# Worked Example: A Nanobody on a Lysine-Rich Helical Surface

The binder covers a surface formed mostly by helices, with a short stretch of loop. Lysines and arginines make much of it positively charged, while leucine, alanine and glycine provide smaller nonpolar patches. Such a surface invites two kinds of chemistry: acidic side chains to pair with the positive charges, and nonpolar or aromatic ones to cover the rest.

The target is a DUF1090 family protein from Acinetobacter portensis, and the binder is a nanobody, a single antibody domain that binds mainly through three loops, CDR1, CDR2 and CDR3. The structures and binding outcomes below are all computed estimates, which only experiment could confirm.

Target sequence: MLFKSLFILSFSLISFQAFAHDYKSCQIKKEKLQQQIAHAKKHNNAHRVKGLEKALARVGQQCAQIKSNKSSHLK

Starting binder sequence: QVQLQESGGGLVQAGGSLRLSCTVSGRTSDLYETGWFRQAAGKGREFVAAMFWDDDDTYHTDSVKGRFTISKDSAKNTMYLQMNSLKPEDTAVYYCAHGDVYYDISDPSNIKNWGQGTQVTVSS

Here is the predicted structure of the unmutated complex.
């Protein structure tokens, strides 16, 4: 009885740590893309800016999905 | 690991055309760009062109604008460089490169995966 309860608690803590790491990793990707967009604008690379803005939109959707799943899971 | 294999180099007269190919294989798990660099004898590797794999957005160095076109065939995992109106100064070893969108692919110090290179020689 007690060993099963301790195992379930340990598994739940690992799951929360994995979700937090995924969201932080996704936010770091957004920040890096914003830096790359600024860099490309500074160098007048409008075509790379266009491609990077599409990439930022995709990562933004991924971050929003992770955030939505995290909120559902914690409820 | 990403693996890159170039082909299509050769000897061509000034004003001629060549098409280079680069097959990209191995694990690609995120948003990325592929591109071409070239290295003339006694010089460092310099950026030529790149494209976003998922969006077909492309860009080039100024010296090849209007003459070179980068493209892909997604079904074959192959990128191409169509080189038209070739000049003797285009003579170099051409390298295929792979990089993620989170770094500036036009800076060769950010490239972790290179192909073996293919020689292009343009005679006057």
């Amino acid at each position: 009885m007690l060993f099963k309860s301790l195992f379930i608690l340990s598994f739940s803590l690992i799951s929360f740590q994995a979700f937090a790491h995924d969201y932080k990793s996704c936010q770091i990707k957004k920040e890096k893309l914003q830096q790359q967009i600024a860099h490309a604008k500074k160098h007048n690379n409008a075509h790379r800016v266009k491609g990077l803005e599409k990439a930022l939109a995709r990562v933004g959707q991924q971050c929003a999905q992770i955030k939505s799943n995290k909120s559902s899971h914690l409820k | 690991q990403v693996q890159l294999q170039e082909s299509g180099g050769g000897l061509v007269q000034a004003g001629g055309s060549l098409r280079l190919s680069c097959t990209v294989s191995g694990r690609t798990s995120d948003l990325y760009e592929t591109g071409w660099f070239r290295q003339a004898a006694g010089k460092g590797r310099e950026f030529v062109a790149a494209m976003f794999w998922d969006d077909d957005d492309t860009y080039h160095t100024d010296s090849v604008k209007g003459r070179f076109t980068i493209s892909k065939d997604s079904a074959k995992n192959t990128m191409y460089l169509q080189m038209n109106s070739l000049k003797p100064e285009d003579t170099a070893v051409y390298y295929c490169a792979h990089g993620d969108v989170y770094y500036d692919i036009s800076d060769p110090s950010n490239i972790k995966n290179w192909g073996q290179g293919t020689q292009v020689t343009v005679s006057s």

Residues are numbered sequentially along each chain. In the starting design, CDR1 and CDR2 supplied most of the acidic groups, Phe52 of CDR2 lay against the target's Arg48, Gly51 and Leu52, and CDR3 covered the target's Lys29, Lys32 and Leu33. Each design below was compared with the working design, the best found up to that point.

## 1. D54E/D57Y/Y103H

Two substitutions fell in CDR2 and one in CDR3. Asp54 only grazed the target's Arg58. Asp57 lay against Lys50 and Gly51 and formed salt bridges with Lys50 and Lys54. Tyr103 hydrogen-bonded to Lys32 and, through its backbone, to Arg48.

The binder bearing D54E/D57Y/Y103H was predicted to perform about like the working design, which stayed as it was. Tyr57 lost the salt bridges but lay against Lys50, Gly51 and Lys54; Glu54 gained a backbone hydrogen bond to Arg58; His103 kept only its backbone bond. Aromatic contact at 57 may have offset the lost charge pairs.

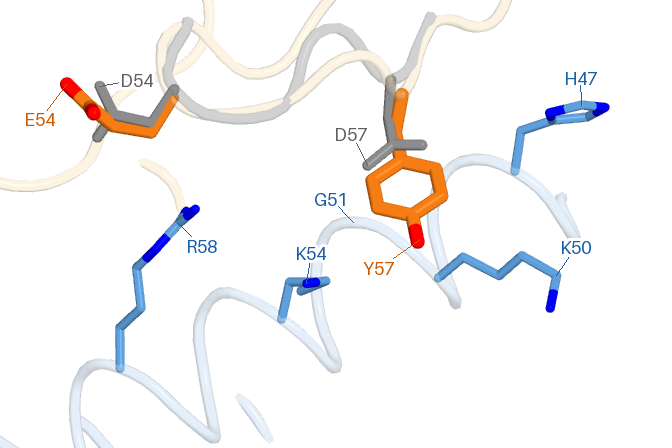
Close-up of D57Y and D54E with the target's His47, Lys50, Gly51, Lys54 and Arg58; old side chains are gray, new ones orange and target residues blue. Dashes in these pictures mark polar contacts in a single prediction; some don't hold up in repeat predictions, and the text doesn't count them.

## 2. L31A/V101F/Y102L

Leu31 in CDR1 rested on the target's Ala55 and Arg58. In CDR3, Val101 covered Leu33, and Tyr102 covered Lys29, Lys32 and Leu33.

Binding-wise, the L31A/V101F/Y102L variant was predicted to be badly impaired, so the working design was kept. No reliable placement emerged, leaving no new contacts to read. The changes in side-chain size may have disturbed the nonpolar fit, but the trial cannot say which substitution mattered.

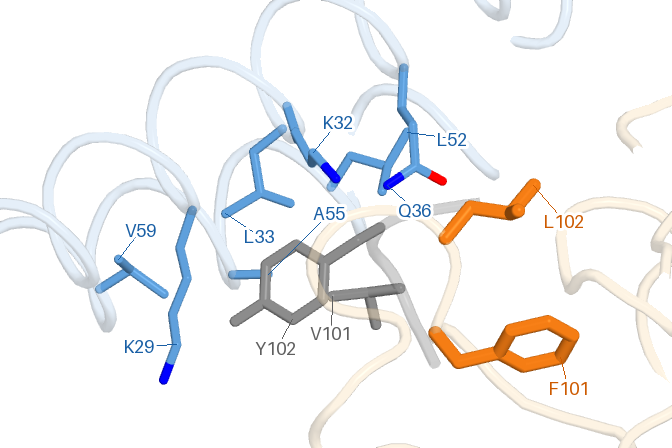
Close-up of Y102L and V101F with the target's Lys29, Lys32, Leu33, Gln36, Leu52, Ala55 and Val59.

## 3. D30Q/Y102Q/Y103E

Asp30 in CDR1 formed a salt bridge with the target's Lys29. Tyr102 covered Lys29, Lys32 and Leu33, while neighboring Tyr103 hydrogen-bonded to Lys32 and, by its backbone, to Arg48.

For D30Q/Y102Q/Y103E, the predicted outcome was a large loss of affinity, and the working design did not change. The modelled complex was too uncertain to give contacts. Glu103 brought a negative charge toward a basic surface, yet this did not rescue the combination; the loss of nonpolar surface at 102 is one possible reason.

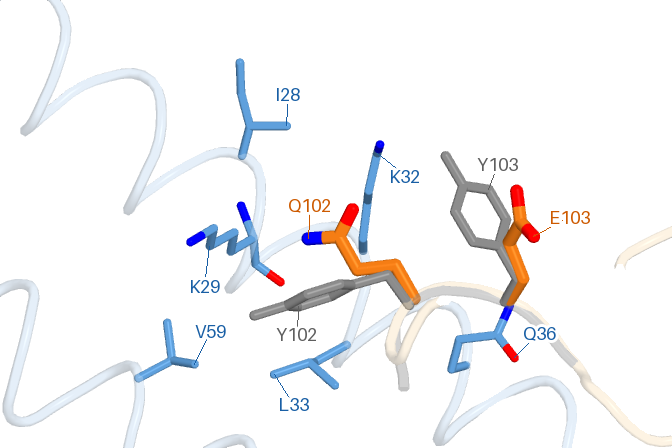
Close-up of Y102Q and Y103E, the variant laid onto the earlier design's pose, with the target's Ile28, Lys29, Lys32, Leu33, Gln36 and Val59.

## 4. Y32L/D55E/S106T

Tyr32 in CDR1 and Ser106 in CDR3 had no steady contact with the target. Asp55 in CDR2 lay against Lys54 and formed a salt bridge with Arg58.

Put simply, Y32L/D55E/S106T was predicted to make this binder stick to the target more tightly, and all three substitutions were carried forward. Glu55 kept the salt bridge and the Lys54 contact and added Ala55 of the target. Leu32 still had no steady contact, and Thr106 just reached Asn45. Elsewhere, Asp30 gained bonds to Arg58 and Gln62, while Asp57 lost its salt bridge with Lys50. The longer acid at 55 may have helped, though the three changes were not separated.

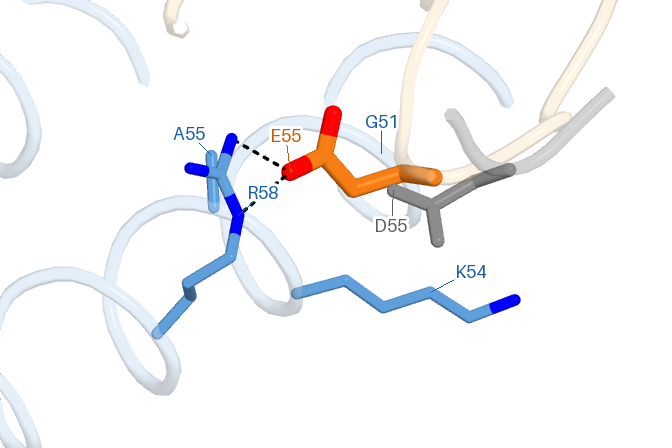
Close-up of D55E with the target's Gly51, Lys54, Ala55 and Arg58.

## 5. F52Y

Phe52 in CDR2 lay across the target's Arg48, Gly51 and Leu52. The substitution kept the aromatic ring and added a hydroxyl group.

Under F52Y, predicted affinity for the target went down sharply, and the working design was retained. The computed structure did not settle on a dependable arrangement. As an inference, the extra polar group was poorly suited to this largely nonpolar contact.

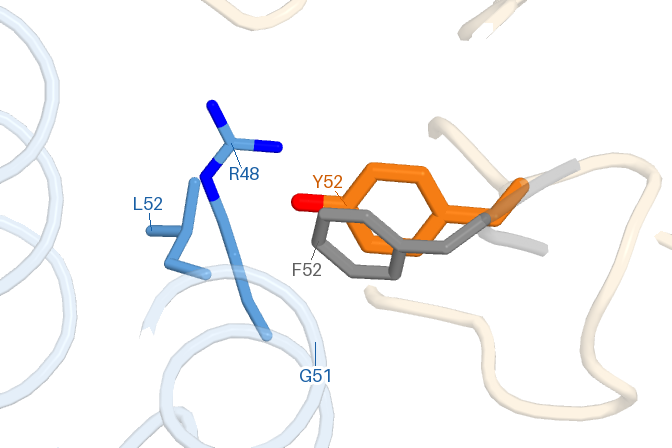
Close-up of F52Y with the target's Arg48, Gly51 and Leu52.

## 6. F52L/Y59S/Y102E

Phe52 still covered the target's Arg48, Gly51 and Leu52. Tyr59, also in CDR2, lay against Asn45, His47 and Arg48 and hydrogen-bonded to Arg48. Tyr102 in CDR3 covered Lys29, Lys32 and Leu33, with a backbone hydrogen bond to Gln36.

Seemingly, the F52L/Y59S/Y102E variant's predicted affinity was far lower than that of the working design, which remained in place. Its contacts could not be assigned with confidence. All three positions lost aromatic surface, a plausible shared cause, although their separate effects are unknown.

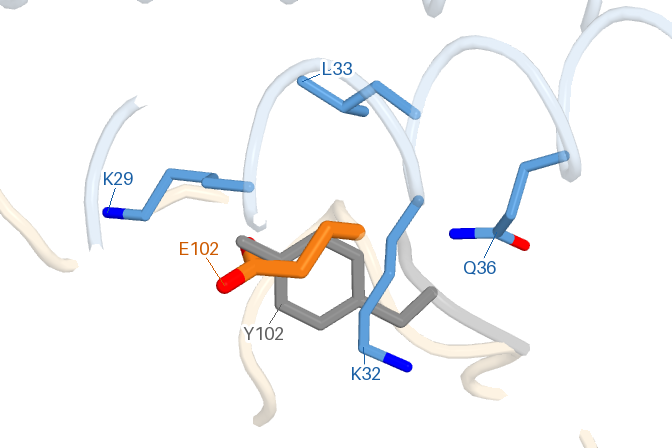
Close-up of Y102E with the target's Lys29, Lys32, Leu33 and Gln36.

## 7. Y59R

This single substitution replaced Tyr59, which lay against the target's Asn45, His47 and Arg48 and hydrogen-bonded to Arg48, with a long, positively charged side chain.

The binder bearing Y59R was predicted to underperform the working design by a wide margin, and the substitution was dropped. No trustworthy interface was modelled. The loss of the aromatic ring beside His47 and Arg48 is the likeliest reason.

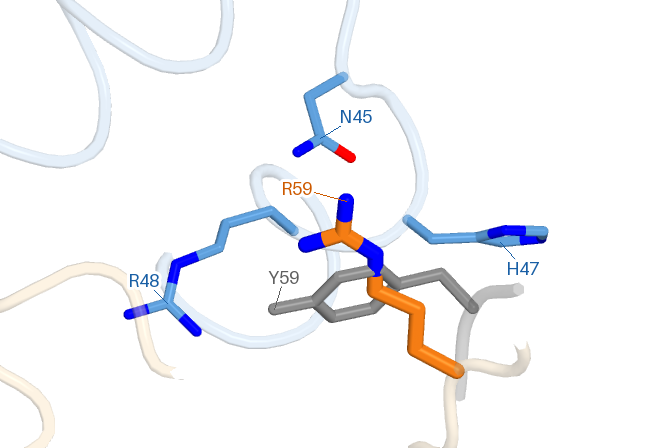
Close-up of Y59R with the target's Asn45, His47 and Arg48.

## 8. D56G

Asp56 in CDR2 had no steady contact with the target. Glycine removed its side chain and its negative charge.

Binding-wise, the D56G variant was predicted to be improved, and Gly56 joined the working design. Gly56 itself touched nothing steadily. Around it, Leu32 now covered Leu33, Asp54 met Arg58, and Val101 reached Lys29, while Asp30 gave up its bonds to Arg58 and Gln62. The benefit therefore appears indirect, perhaps through glycine's greater flexibility; the contacts do not establish the cause.

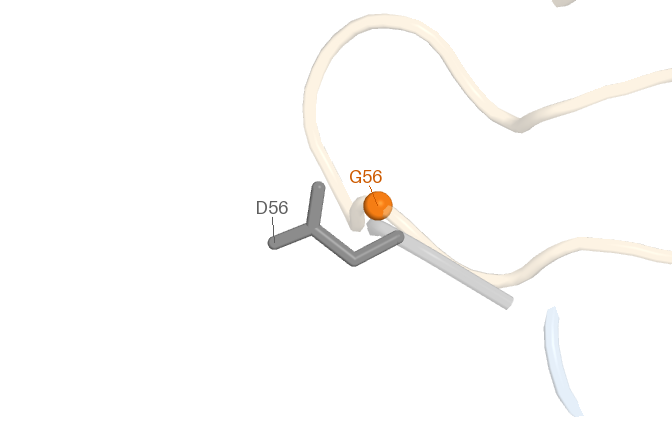
Close-up of D56G, where no target residue is close enough to be drawn.

## 9. D54E/Y59Q/V101D

Asp54 now lay against the target's Arg58 and formed a salt bridge with it. Tyr59 contacted His47 and Arg48, with a hydrogen bond to Arg48. Val101 covered Lys29, Lys32 and Leu33 and made a backbone hydrogen bond to Gln36.

For D54E/Y59Q/V101D, the predicted outcome was a large loss of affinity, and the working design stood. The new side chains had no dependable modelled positions. D54E preserved charge, so the loss of nonpolar character at 59 and 101 is the more likely problem, though the two were not tested apart.

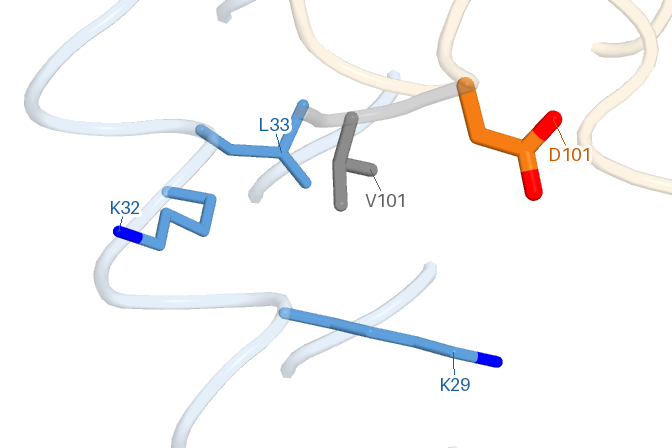
Close-up of V101D, the variant laid onto the earlier design's pose, with the target's Lys29, Lys32 and Leu33.

## 10. D30L

Asp30 in CDR1 formed a salt bridge with the target's Lys29. Leucine is of similar size but carries no charge.

Put simply, D30L was predicted to make this binder stick to the target less tightly, so Asp30 was kept. Leu30 lost the salt bridge and made only a backbone hydrogen bond to Arg58. Leu32 also lost its contact with Leu33, and the backbone bond of Val101 moved from Gln36 to Arg48. Loss of a favorable charge pair probably contributed.

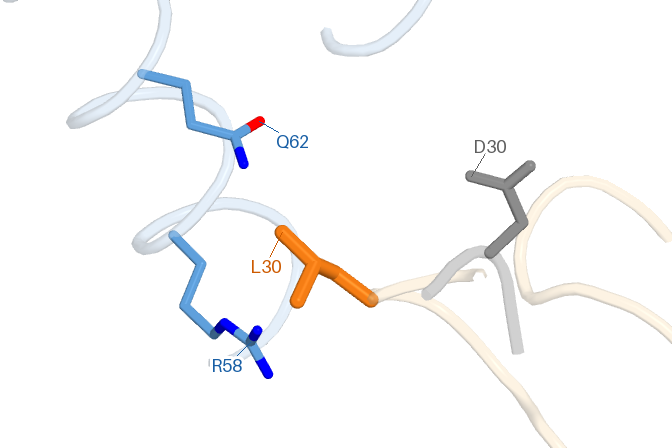
Close-up of D30L, the old binder laid onto the new pose, with the target's Arg58 and Gln62.

## 11. F52D/E55T/D57S

All three substitutions were in CDR2. Phe52 covered the target's Arg48, Gly51 and Leu52. Glu55 lay against Lys54 and Ala55 and formed a salt bridge with Arg58. Asp57 contacted Gly51 and Lys54, with a salt bridge to Lys54.

Under F52D/E55T/D57S, predicted affinity for the target went down steeply, and none of the changes was adopted. The computed complex offered no firm contacts. The design removed a nonpolar ring and two acidic groups, any of which might explain the decline.

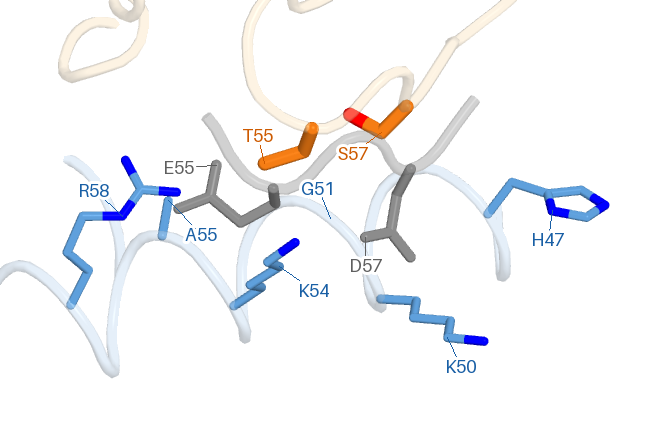
Close-up of E55T and D57S with the target's His47, Lys50, Gly51, Lys54, Ala55 and Arg58.

## 12. F52N/E55V/Y102Q

Phe52 and Glu55 held the contacts just described. Tyr102 in CDR3 now lay against the target's Lys32 alone.

Seemingly, the F52N/E55V/Y102Q variant's predicted affinity was far lower than that of the working design, which was left unchanged. Again, the modelling gave no clear interface. Polar groups replaced two aromatic rings and a nonpolar group replaced an acid, a poor match to the contacts lost, but the contributions remain entangled.

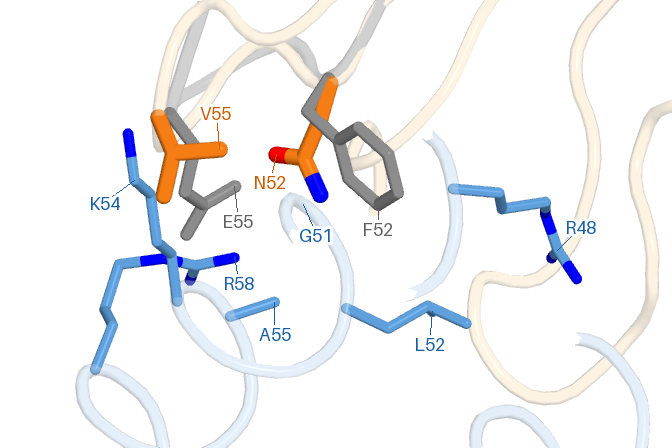
Close-up of E55V and F52N, the variant laid onto the earlier design's pose, with the target's Arg48, Gly51, Leu52, Lys54, Ala55 and Arg58.

## 13. Y59D

Tyr59 lay against the target's His47 and Arg48 and hydrogen-bonded to Arg48. Aspartate offered a negative charge in place of the ring.

The binder bearing Y59D was predicted to underperform the working design greatly, and Tyr59 was retained. Asp59 touched His47 but lost Arg48 altogether, and Asp104 lost its hydrogen bond to His39. A small acid apparently could not replace the reach and surface of the aromatic side chain.

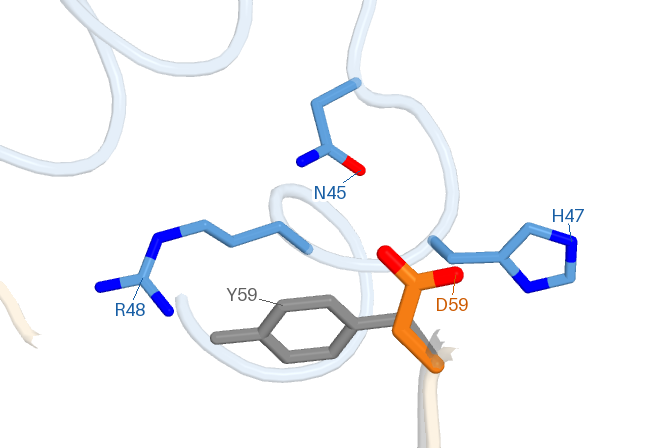
Close-up of Y59D with the target's Asn45, His47 and Arg48.

## 14. E33L/V101I/D104T

Glu33 in CDR1 formed a salt bridge with the target's Arg48. Val101 in CDR3 covered Lys29, Lys32 and Leu33, with a backbone hydrogen bond to Gln36. Asp104 contacted and hydrogen-bonded to His39 and formed a salt bridge with Arg48.

Binding-wise, the E33L/V101I/D104T variant was predicted to be severely impaired, and the working design continued. Its pose was too uncertain to interpret. Removing two acidic partners of Arg48 is a reasonable explanation, but V101I was changed at the same time.

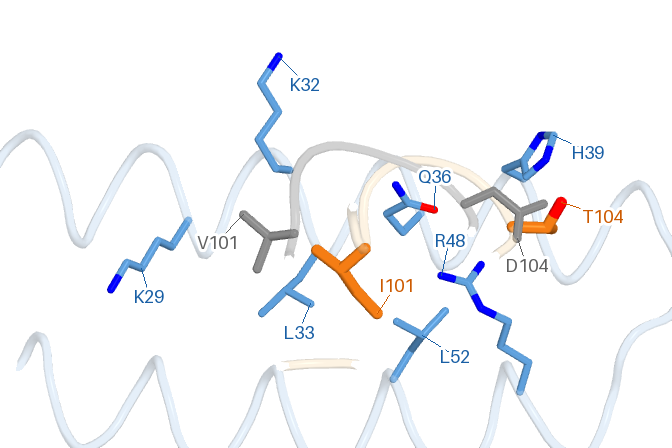
Close-up of V101I and D104T, the variant laid onto the earlier design's pose, with the target's Lys29, Lys32, Leu33, Gln36, His39, Arg48 and Leu52.

## 15. L32Y/F52L/E55T

Leu32 in CDR1 lay against the target's Leu33. Phe52 covered Arg48, Gly51 and Leu52, and Glu55 contacted Lys54 and Ala55 while pairing with Arg58.

For L32Y/F52L/E55T, the predicted outcome was a large loss of affinity, so all three original residues stayed. Tyr32 had no steady contact, Leu52 lost Arg48, and Thr55 kept only Lys54. The missing charge at 55 may have contributed, but the design does not isolate it.

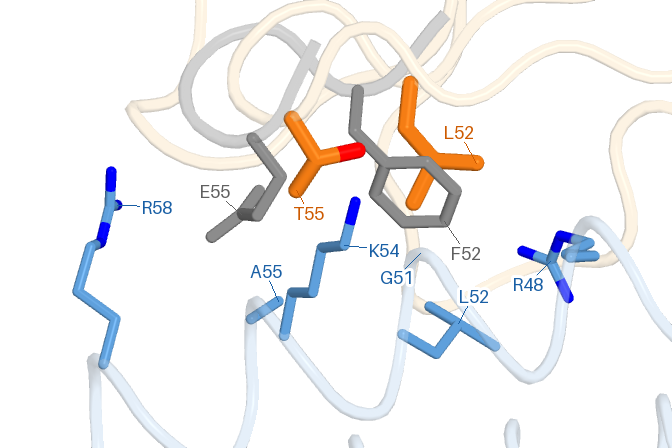
Close-up of E55T and F52L with the target's Arg48, Gly51, Leu52, Lys54, Ala55 and Arg58.

## 16. D30Q/F52L/Y102L

Asp30 formed its salt bridge with the target's Lys29, Phe52 covered Arg48, Gly51 and Leu52, and Tyr102 lay against Lys32.

Put simply, D30Q/F52L/Y102L was predicted to make this binder stick to the target about as before, and the working design was not replaced. Gln30 hydrogen-bonded to Arg58 and Gln62, Leu52 kept Gly51 and Leu52 of the target, and Leu102 covered Lys32 and Leu33. These new contacts may have balanced the lost salt bridge and aromatic surface.

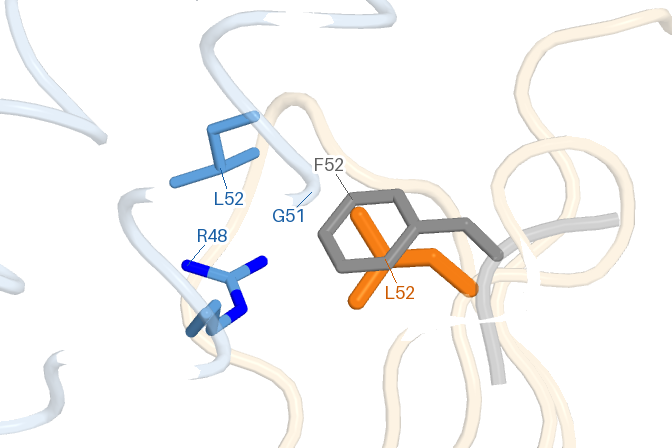
Close-up of F52L with the target's Arg48, Gly51 and Leu52.

## 17. D54N/T58Q/V101I

In CDR2, Asp54 contacted the target's Arg58 and formed a salt bridge with it, while Thr58 just touched His47. Val101 in CDR3 covered Lys29, Lys32 and Leu33, with a backbone hydrogen bond to Gln36.

Under D54N/T58Q/V101I, predicted affinity for the target went down, and the working design was kept. Asn54 still met Arg58 but without the salt bridge, and Gln58 touched His47 as lightly as before. Ile101 moved to Leu33 and Leu52, and its backbone bonded to Arg48. The lost charge at 54 is one likely factor among several.

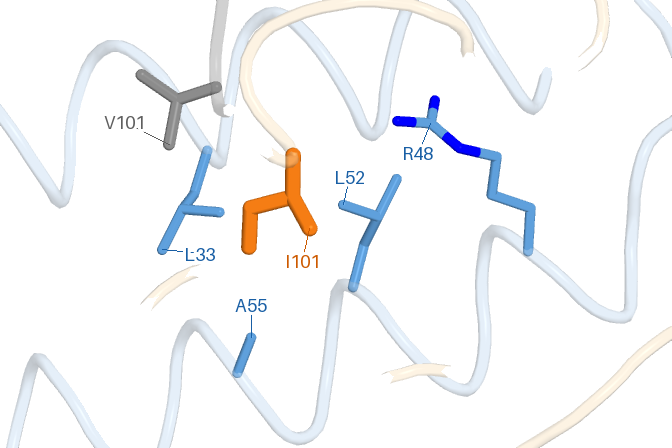
Close-up of V101I, the old binder laid onto the new pose, with the target's Leu33, Arg48, Leu52 and Ala55.

## 18. E55D

Glu55 in CDR2 lay against the target's Lys54 and Ala55 and formed a salt bridge with Arg58. Aspartate kept the charge on a shorter side chain.

Seemingly, the E55D variant's predicted affinity was far lower than that of the working design, and Glu55 was kept. No dependable contacts could be read from the modelled complex. Since the charge was unchanged, the shorter reach is the likely cause in this background.

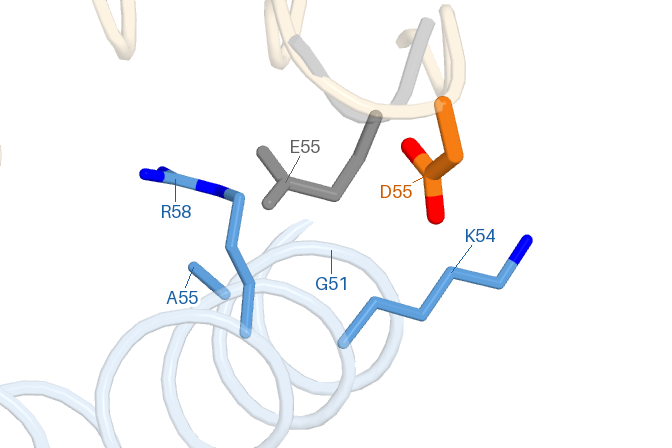
Close-up of E55D, the variant laid onto the earlier design's pose, with the target's Gly51, Lys54, Ala55 and Arg58.

## The resulting design

The best design overall was the starting binder with Y32L, D55E, S106T and D56G. It was predicted to bind far better than the start, with moderate confidence in its modelled interface.

Final binder sequence: QVQLQESGGGLVQAGGSLRLSCTVSGRTSDLLETGWFRQAAGKGREFVAAMFWDEGDTYHTDSVKGRFTISKDSAKNTMYLQMNSLKPEDTAVYYCAHGDVYYDITDPSNIKNWGQGTQVTVSS

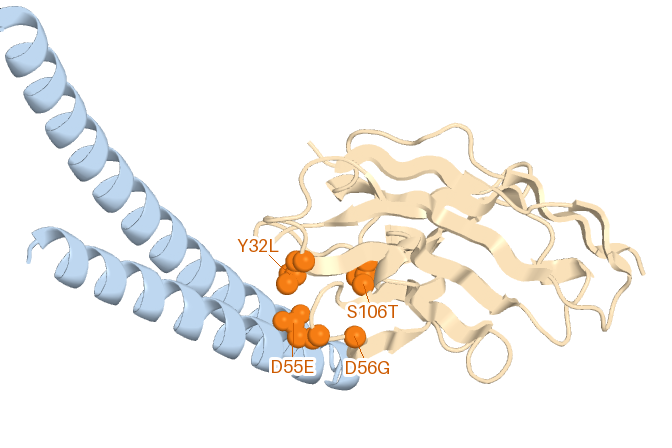
The whole final complex, with the target in pale blue, the binder in pale orange and the side chains that differ from the start as orange spheres.

## What this target wants from a binder

The predictions favor acidic side chains facing the target's basic residues. Glutamate at binder position 55 is the best supported: shortening it alone was costly. Aspartate at 30 was better than leucine, though glutamine was tolerated in one combination. Asp54, Glu33 and Asp104 also pair with arginines and are sensible to keep, but their losses were seen only alongside other changes. Position 57 is more permissive, since tyrosine was accepted there in a combination.

The predictions also favor aromatic surface at two CDR2 positions. Tyr59 looks hard to replace: arginine and aspartate each failed alone, and serine and glutamine failed in combinations. Phe52 should stay nonpolar. Even tyrosine was poorly predicted there, while leucine had mixed results that depended on its companions. In CDR3, position 102 seems to want a nonpolar or aromatic residue, with tyrosine the safer choice, and Val101 is best left alone, since every design that changed it declined.

Positions without direct contact can still matter. Glycine at 56 was favored on its own, for reasons the contacts leave open, whereas the contributions of Leu32 and Thr106 were never separated from that of Glu55. The main things to avoid are polar replacements at 52, loss of the ring at 59, and a shortened or uncharged side chain at 55.